# Nanobody replacements against a Flavobacterium DUF3168 domain-containing protein

Target, the DUF3168 domain-containing protein: MKEVSRKLFEFLTAQSAFTDVIGEIDGVRKLYPIIADSDTPLPFSTYRLREQDGETKDCSAYIITLAAYFNDYDQALDFSDAMTPLIKKKYEWFNSEPEYDEVTSFYISFINFKINN

Starting nanobody, numbered sequentially: QVQLVESGGALVQPGGSLRLSCAASGFTVSGNGARWYRQAPGKEREWVAGMGPFGTEISYEDSVKGRFTISRDDARNTVYLQMNSLKPEDTAVYYCNVFGNRFYWGQGTQVTVSS

Modelled complex:
Amino acid sequence: MKEVSRKLFEFLTAQSAFTDVIGEIDGVRKLYPIIADSDTPLPFSTYRLREQDGETKDCSAYIITLAAYFNDYDQALDFSDAMTPLIKKKYEWFNSEPEYDEVTSFYISFINFKINN
Amino acid sequence: QVQLVESGGALVQPGGSLRLSCAASGFTVSGNGARWYRQAPGKEREWVAGMGPFGTEISYEDSVKGRFTISRDDARNTVYLQMNSLKPEDTAVYYCNVFGNRFYWGQGTQVTVSS
Repeated sequence: MKEVSRKLFEFLTAQSAFTDVIGEIDGVRKLYPIIADSDTPLPFSTYRLREQDGETKDCSAYIITLAAYFNDYDQALDFSDAMTPLIKKKYEWFNSEPEYDEVTSFYISFINFKINN
Repeated sequence: QVQLVESGGALVQPGGSLRLSCAASGFTVSGNGARWYRQAPGKEREWVAGMGPFGTEISYEDSVKGRFTISRDDARNTVYLQMNSLKPEDTAVYYCNVFGNRFYWGQGTQVTVSS
């Protein structure tokens, strides 16, 4: 899992579409595994890895959920529109789903795809 | 229990060098971001250096760029700050911060640059 996390981090941080949107706090990118601290300034991004069920012993595959959090719906859509073609070019893309979290009032760009390792 | 322990602070002459260590226990520094801060007497804590979770995306505050180097040793679960060409204005308590899902802070280590 650490190697897949490294691949994902290196891919995302090489994309200007990602780095122009998801900035840094004190020199460190706002890209976090699973969750971010509750006071993290928007926009920020999280990622989640899940090993693919029923994979063969010769194939390691991980389902990635990339999430980016915004105060504004159009920003979430713009992120999805910019990142989806880049992900599709490199990886097996499943879907891109903007959502709204009523508890936090965040608009969230979810992008689901697979990384073979 | 999660702990960060800074060490390596000392009194040094101007132009000297010093290496600070930030040893972590209770969690792994690999896969987490790391930062160094400093606080001089009567001043607010200021950011000095940052490093992304996989040892990439390294950045520095302008006044230390070219003189200070942030690094880590995953086998020792430790973050470092190599400080070269030290100046009196580098005198401060230095703090490390390592974070992933949570922020973790150390107690600080005193660096004094004086003739």

All structures and binding effects here are computed predictions, not experimental measurements.

## Trial 1: P53Y+R102N

Problem: How does the starting nanobody, the initial incumbent, respond to P53Y in CDR2 plus R102N in CDR3?

Solution: The pair is predicted to be deleterious. Pro53 originally rests against target Phe9, while Arg102 only grazes target Asp37. The variant cannot be placed reliably, and neither replacement can be singled out.

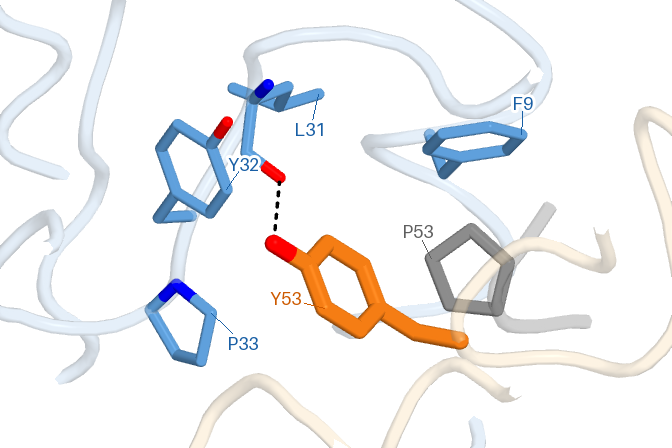
P53Y near target Phe9 and Tyr32, with the old side chain gray, the new one orange and target residues blue. Only one of the repeated predictions is pictured each time, with dashes for its possible hydrogen bonds; the discussion ignores those that don't recur across predictions.

## Trial 2: S59G

Problem: What does S59G in CDR2 do?

Solution: It is inferior by the score. Ser59 hydrogen-bonds to the backbone of target Gly27. Glycine lacks the hydroxyl and adds flexibility, which may explain why its binding geometry is uncertain.

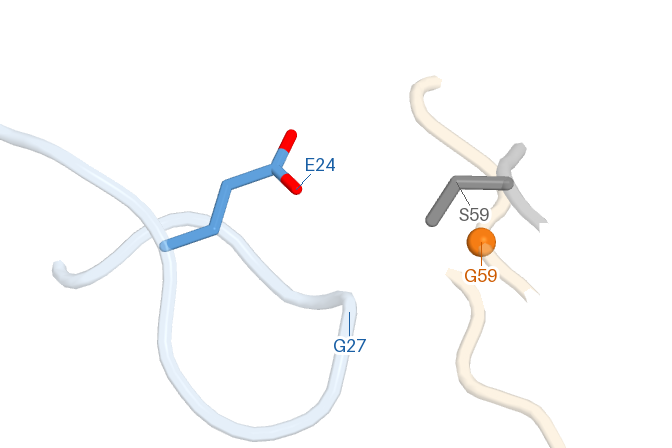
S59G near target Glu24 and Gly27.

## Trial 3: E57K

Problem: What follows from E57K, a charge reversal in CDR2?

Solution: The variant is predicted to bind worse. Glu57 touches target Phe9 and Thr13 and forms a salt bridge with target Arg29, despite the nearby negative Glu24. No dependable pose emerges with lysine, which Arg29 would plausibly repel.

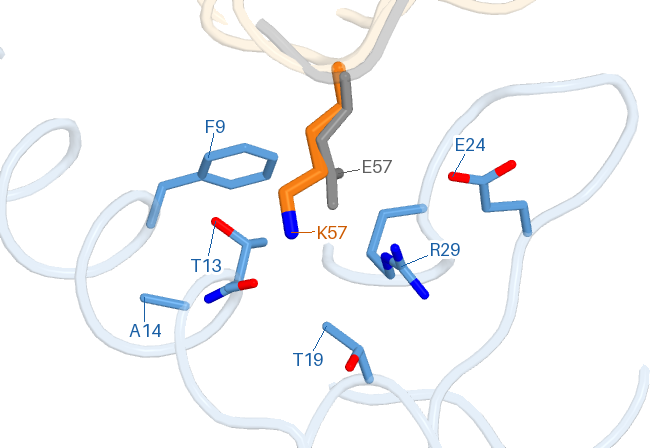
E57K laid onto the earlier design's pose, near target Glu24 and Arg29.

## Trial 4: G33I+E57I

Problem: How do isoleucines fare in CDR1 and CDR2, as G33I+E57I?

Solution: They are predicted to be deleterious. Gly33 only brushes target Val28, and Ile57 cannot keep the salt bridge to target Arg29. With the placement uncertain, either added bulk or lost charge could be responsible.

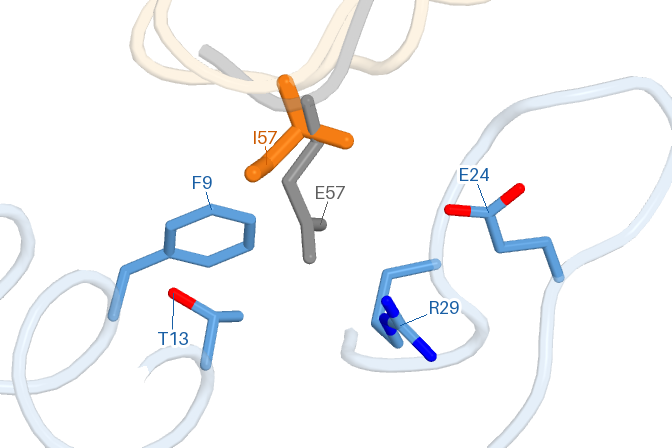
E57I laid onto the earlier design's pose, near target Phe9, Thr13 and Arg29.

## Trial 5: N101K

Problem: What is the effect of N101K in CDR3?

Solution: By the score, it is inferior. Asn101 lies against target Ile35. A long, charged lysine may fit poorly beside that hydrophobic residue, though no trustworthy pose shows this.

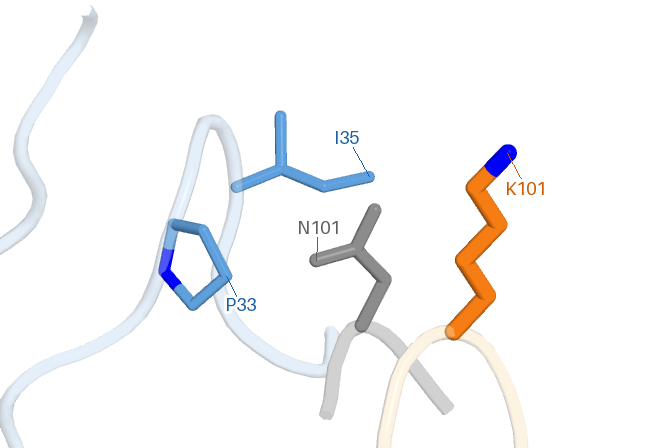
N101K near target Pro33 and Ile35.

## Trial 6: F54D

Problem: How does F54D in CDR2 compare with the incumbent?

Solution: It is predicted to bind worse. Phe54 covers target Ser5, Arg6 and Phe9 on a helix, and its backbone hydrogen-bonds to Arg6. Aspartate leaves the pose unresolved, suggesting that opposite charge near Arg6 cannot replace the ring's broad contact.

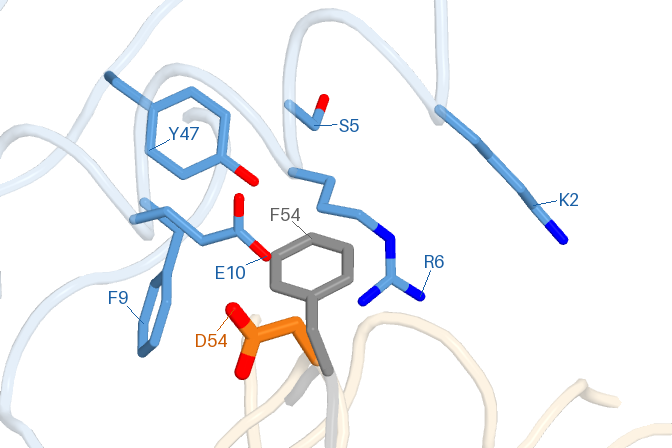
F54D laid onto the earlier design's pose, near target Ser5, Arg6 and Phe9.

## Trial 7: T28D+G31T

Problem: What happens with T28D+G31T, both in CDR1?

Solution: The pair is predicted to be beneficial and becomes the incumbent. Thr28 hardly reached target Lys2, and Gly31 had no stable contact. Now Asp28 forms a salt bridge with Lys2 and Thr31 leans against it, a plausible joint source of the gain.

Elsewhere, binder Thr56 gains contact with target Phe9 and Glu10, while binder Glu57, Phe99 and Phe103 lose their packing against target Phe9, Val28 and Asp37, respectively.

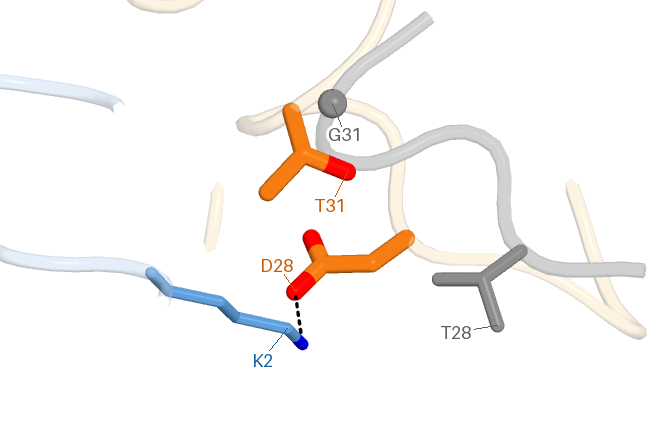
T28D+G31T near target Lys2.

## Trial 8: R35V

Problem: What does R35V in CDR1 do to the new incumbent?

Solution: It is predicted to be strongly deleterious. Arg35 hydrogen-bonds to the backbone of target Ile25 and Asp26 and contacts Asp26 and Val28 in the same loop. Short, nonpolar valine cannot supply those bonds, probably explaining why no reliable pose forms.

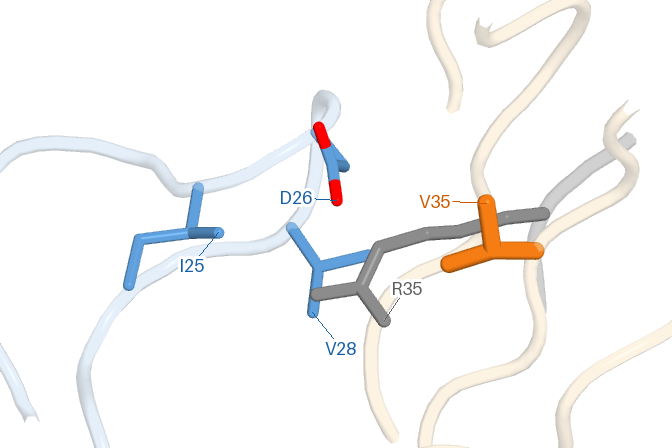
R35V near target Ile25, Asp26 and Val28.

## Trial 9: P53V+F103H

Problem: How does P53V in CDR2 fare alongside F103H in CDR3?

Solution: The combination is far inferior by the score. Pro53 sits against target Phe9, whereas Phe103 now only skims target Asp37. Losing proline's rigidity is a possible cause, but the uncertain pose cannot separate the replacements.

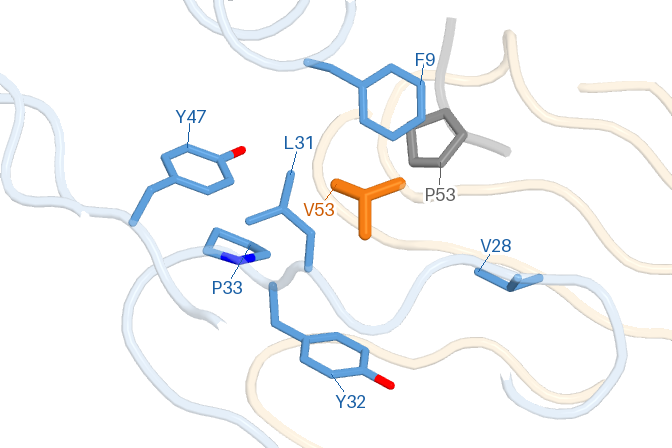
P53V near target Phe9, Val28 and Tyr32.

## Trial 10: R35K+F54S

Problem: What results from R35K in CDR1 plus F54S in CDR2?

Solution: The variant is predicted to bind much worse, and its placement is unreliable. Lysine keeps Arg35's charge but has fewer hydrogen-bond donors for the target's Ile25–Asp26 backbone. Serine removes the ring covering target Ser5, Arg6 and Phe9. Either loss could suffice.

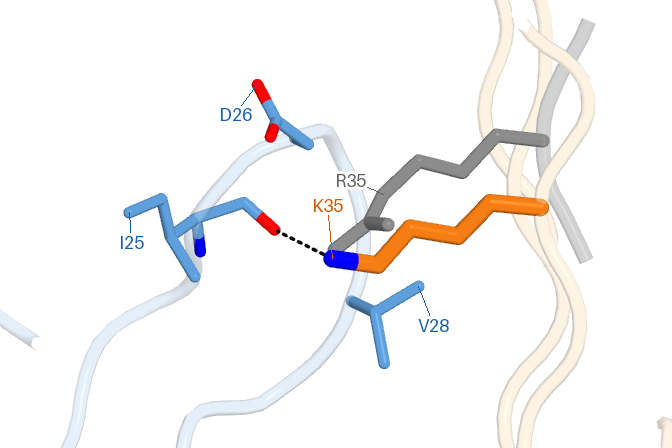
R35K near target Ile25, Asp26 and Val28.

## Trial 11: P53S

Problem: What does P53S in CDR2 do on its own?

Solution: It is far inferior by the score, with no credible pose. Proline's nonpolar ring meets target Phe9 and restricts the binder's backbone. That combination probably matters, since tyrosine and valine also appear in inferior variants.

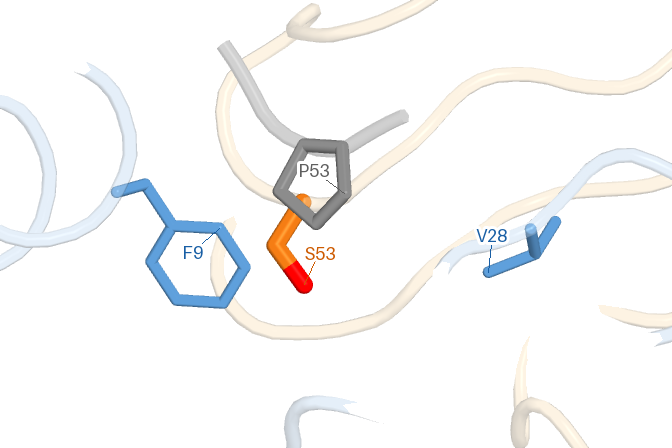
P53S near target Phe9 and Val28.

## Trial 12: D28E+F54T

Problem: How does D28E in CDR1 combine with F54T in CDR2?

Solution: Together they are predicted to be strongly deleterious. Glutamate retains the charge that Asp28 presents to target Lys2, but threonine cannot match Phe54's coverage of target Ser5, Arg6 and Phe9. The missing ring is the likelier cause, although the pose is unresolved and neither change is isolated.

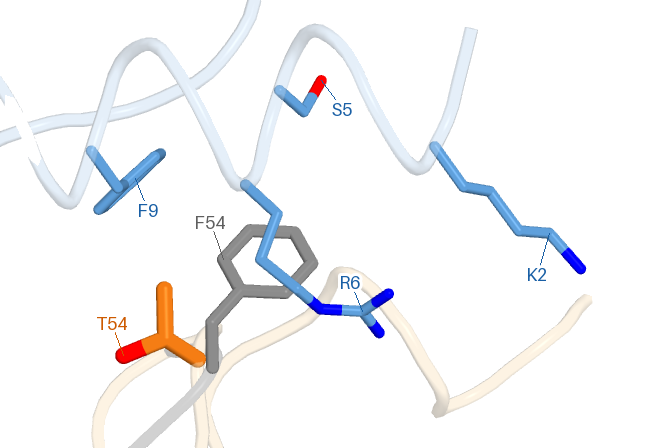
F54T near target Ser5, Arg6 and Phe9.

## Trial 13: S30E

Problem: What is the effect of S30E in CDR1?

Solution: It is predicted to bind better and becomes the incumbent. Ser30 has no persistent target contact, whereas Glu30 forms salt bridges with target Lys2 and Arg6. Its length and negative charge appear to suit this positive stretch of helix.

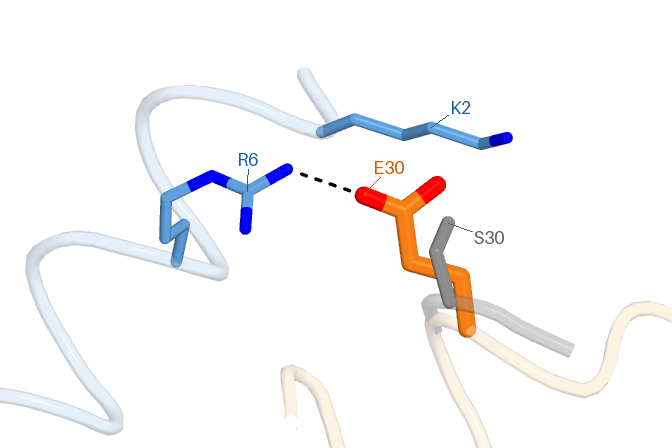
S30E near target Lys2 and Arg6.

## Trial 14: G33A+T56V

Problem: What follows from G33A in CDR1 plus T56V in CDR2?

Solution: The pair is superior by the score and is carried forward. Ala33 reaches target Val28, where glycine had no lasting contact. Val56 keeps threonine's contacts with target Phe9, Glu10 and Thr13, with a methyl replacing the hydroxyl. Both plausibly improve nonpolar packing, but their contributions are not separated.

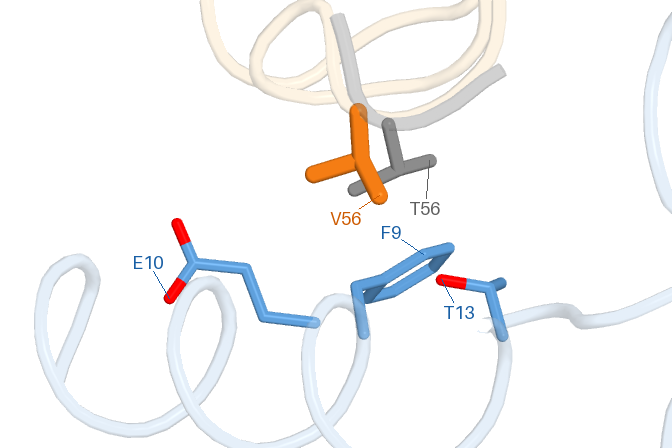
T56V near target Phe9, Glu10 and Thr13.

## Trial 15: E30Y+F54I

Problem: How does E30Y in CDR1 fare with F54I in CDR2?

Solution: The variant is predicted to bind much worse. Tyr30 touches target Lys2 but loses Glu30's salt bridge to it. Ile54 still meets target Ser5, Arg6 and Phe9, but not Lys2, which Phe54 reaches in the incumbent. Binder Thr31 also loses Lys2, and Val56 loses target Thr13. A weakened hold around Lys2 may explain the decline.

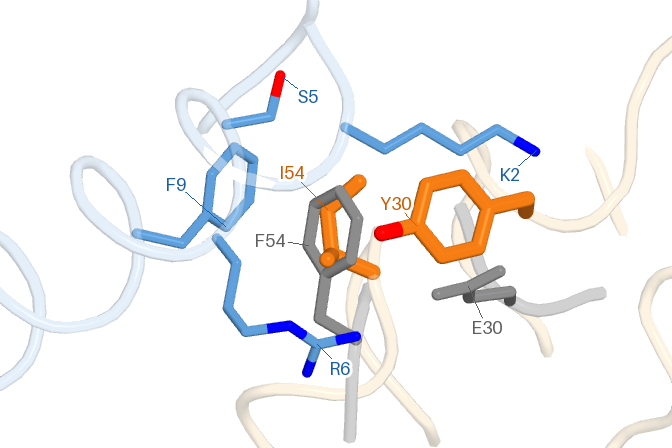
F54I and E30Y near target Lys2, Ser5, Arg6 and Phe9.

## Trial 16: A34M

Problem: What does A34M in CDR1 change?

Solution: It is predicted to be neutral, so the incumbent stays. Ala34 scarcely meets target Val28, and methionine makes no consistent contact, suggesting a peripheral position. Binder Val56 loses target Thr13 without evident cost.

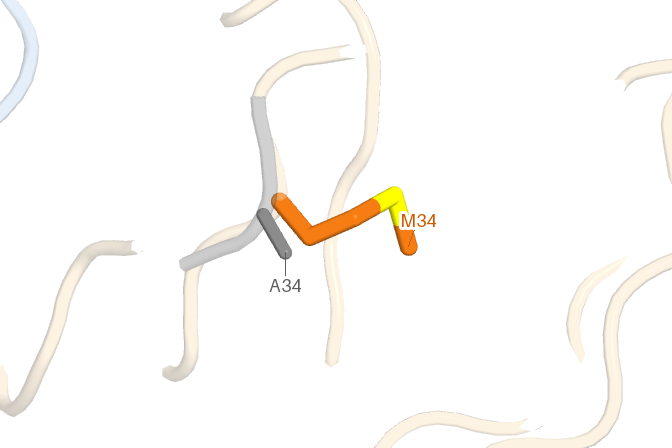
A34M, with no target residue close enough to draw.

## Trial 17: F99Y

Problem: How does F99Y in CDR3 compare?

Solution: It is about level by the score and is not adopted. Neither ring holds a stable target contact, so the added hydroxyl apparently finds no partner.

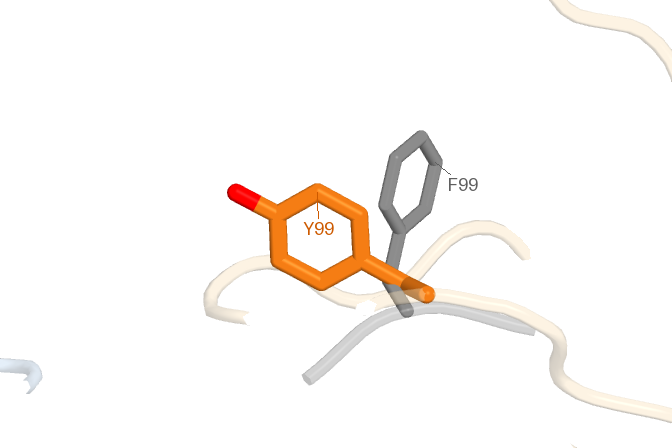
F99Y, with no target residue close enough to draw.

## Trial 18: N101G

Problem: What happens with N101G in CDR3?

Solution: The replacement is predicted to be neutral, leaving the incumbent in place. Asn101 now lies against target Asp37, a contact that glycine gives up. Binder Phe99 and Phe103 move against Asp37, perhaps compensating, while Val56 loses target Thr13.

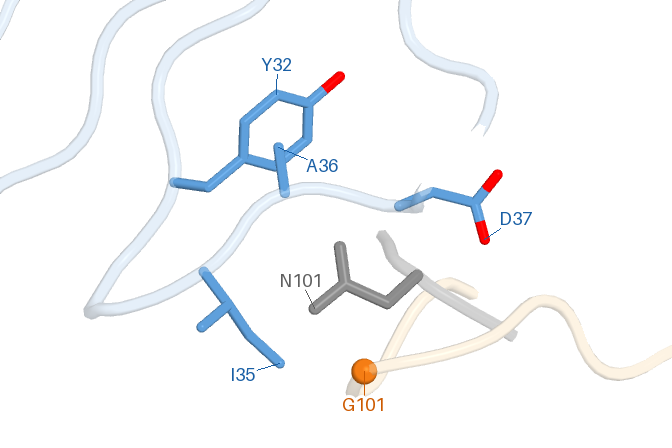
N101G near target Ile35 and Asp37.

## What the predictions favor

The best design carries T28D+S30E+G31T+G33A+T56V. It is far superior to the start by the score, with a moderately confident predicted interface.

Its sequence: QVQLVESGGALVQPGGSLRLSCAASGFDVETNAARWYRQAPGKEREWVAGMGPFGVEISYEDSVKGRFTISRDDARNTVYLQMNSLKPEDTAVYYCNVFGNRFYWGQGTQVTVSS

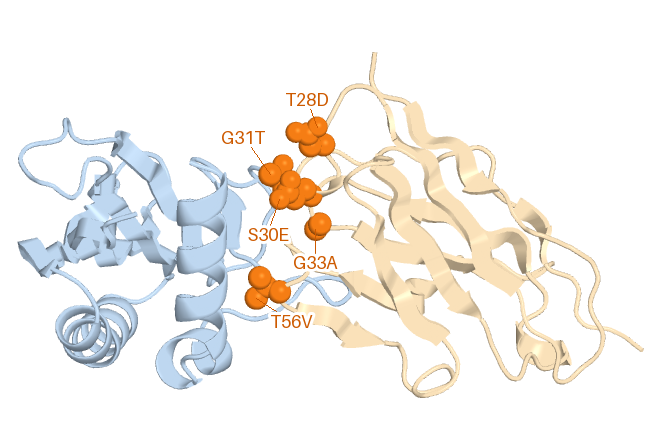
The final complex, target pale blue and binder pale orange, with side chains that differ from the start as orange spheres.

Along the target's helix, the predictions favor acidic binder residues at 28 and 30, with Thr31 alongside, all meeting target Lys2. Around target Phe9 they favor rigid Pro53, aromatic Phe54 and compact, nonpolar Val56.

At the target's Glu24–Arg29 loop, they favor keeping binder Arg35 and the framework residues Tyr37 and Trp47 (both left unvaried), which all hydrogen-bond to Asp26. Small Ala33 suits target Val28, and acidic Glu57 pairs with target Arg29. Ser59 is also favored over glycine, although its initial hydrogen bond is not among the final contacts.

The predictions argue against replacing binder Pro53, shrinking Arg35 or Phe54, removing the negative charge at 30 or 57, and placing lysine at 101, though some of this evidence comes from paired replacements. Met34, Tyr99 and Gly101 are tolerated without predicted gain.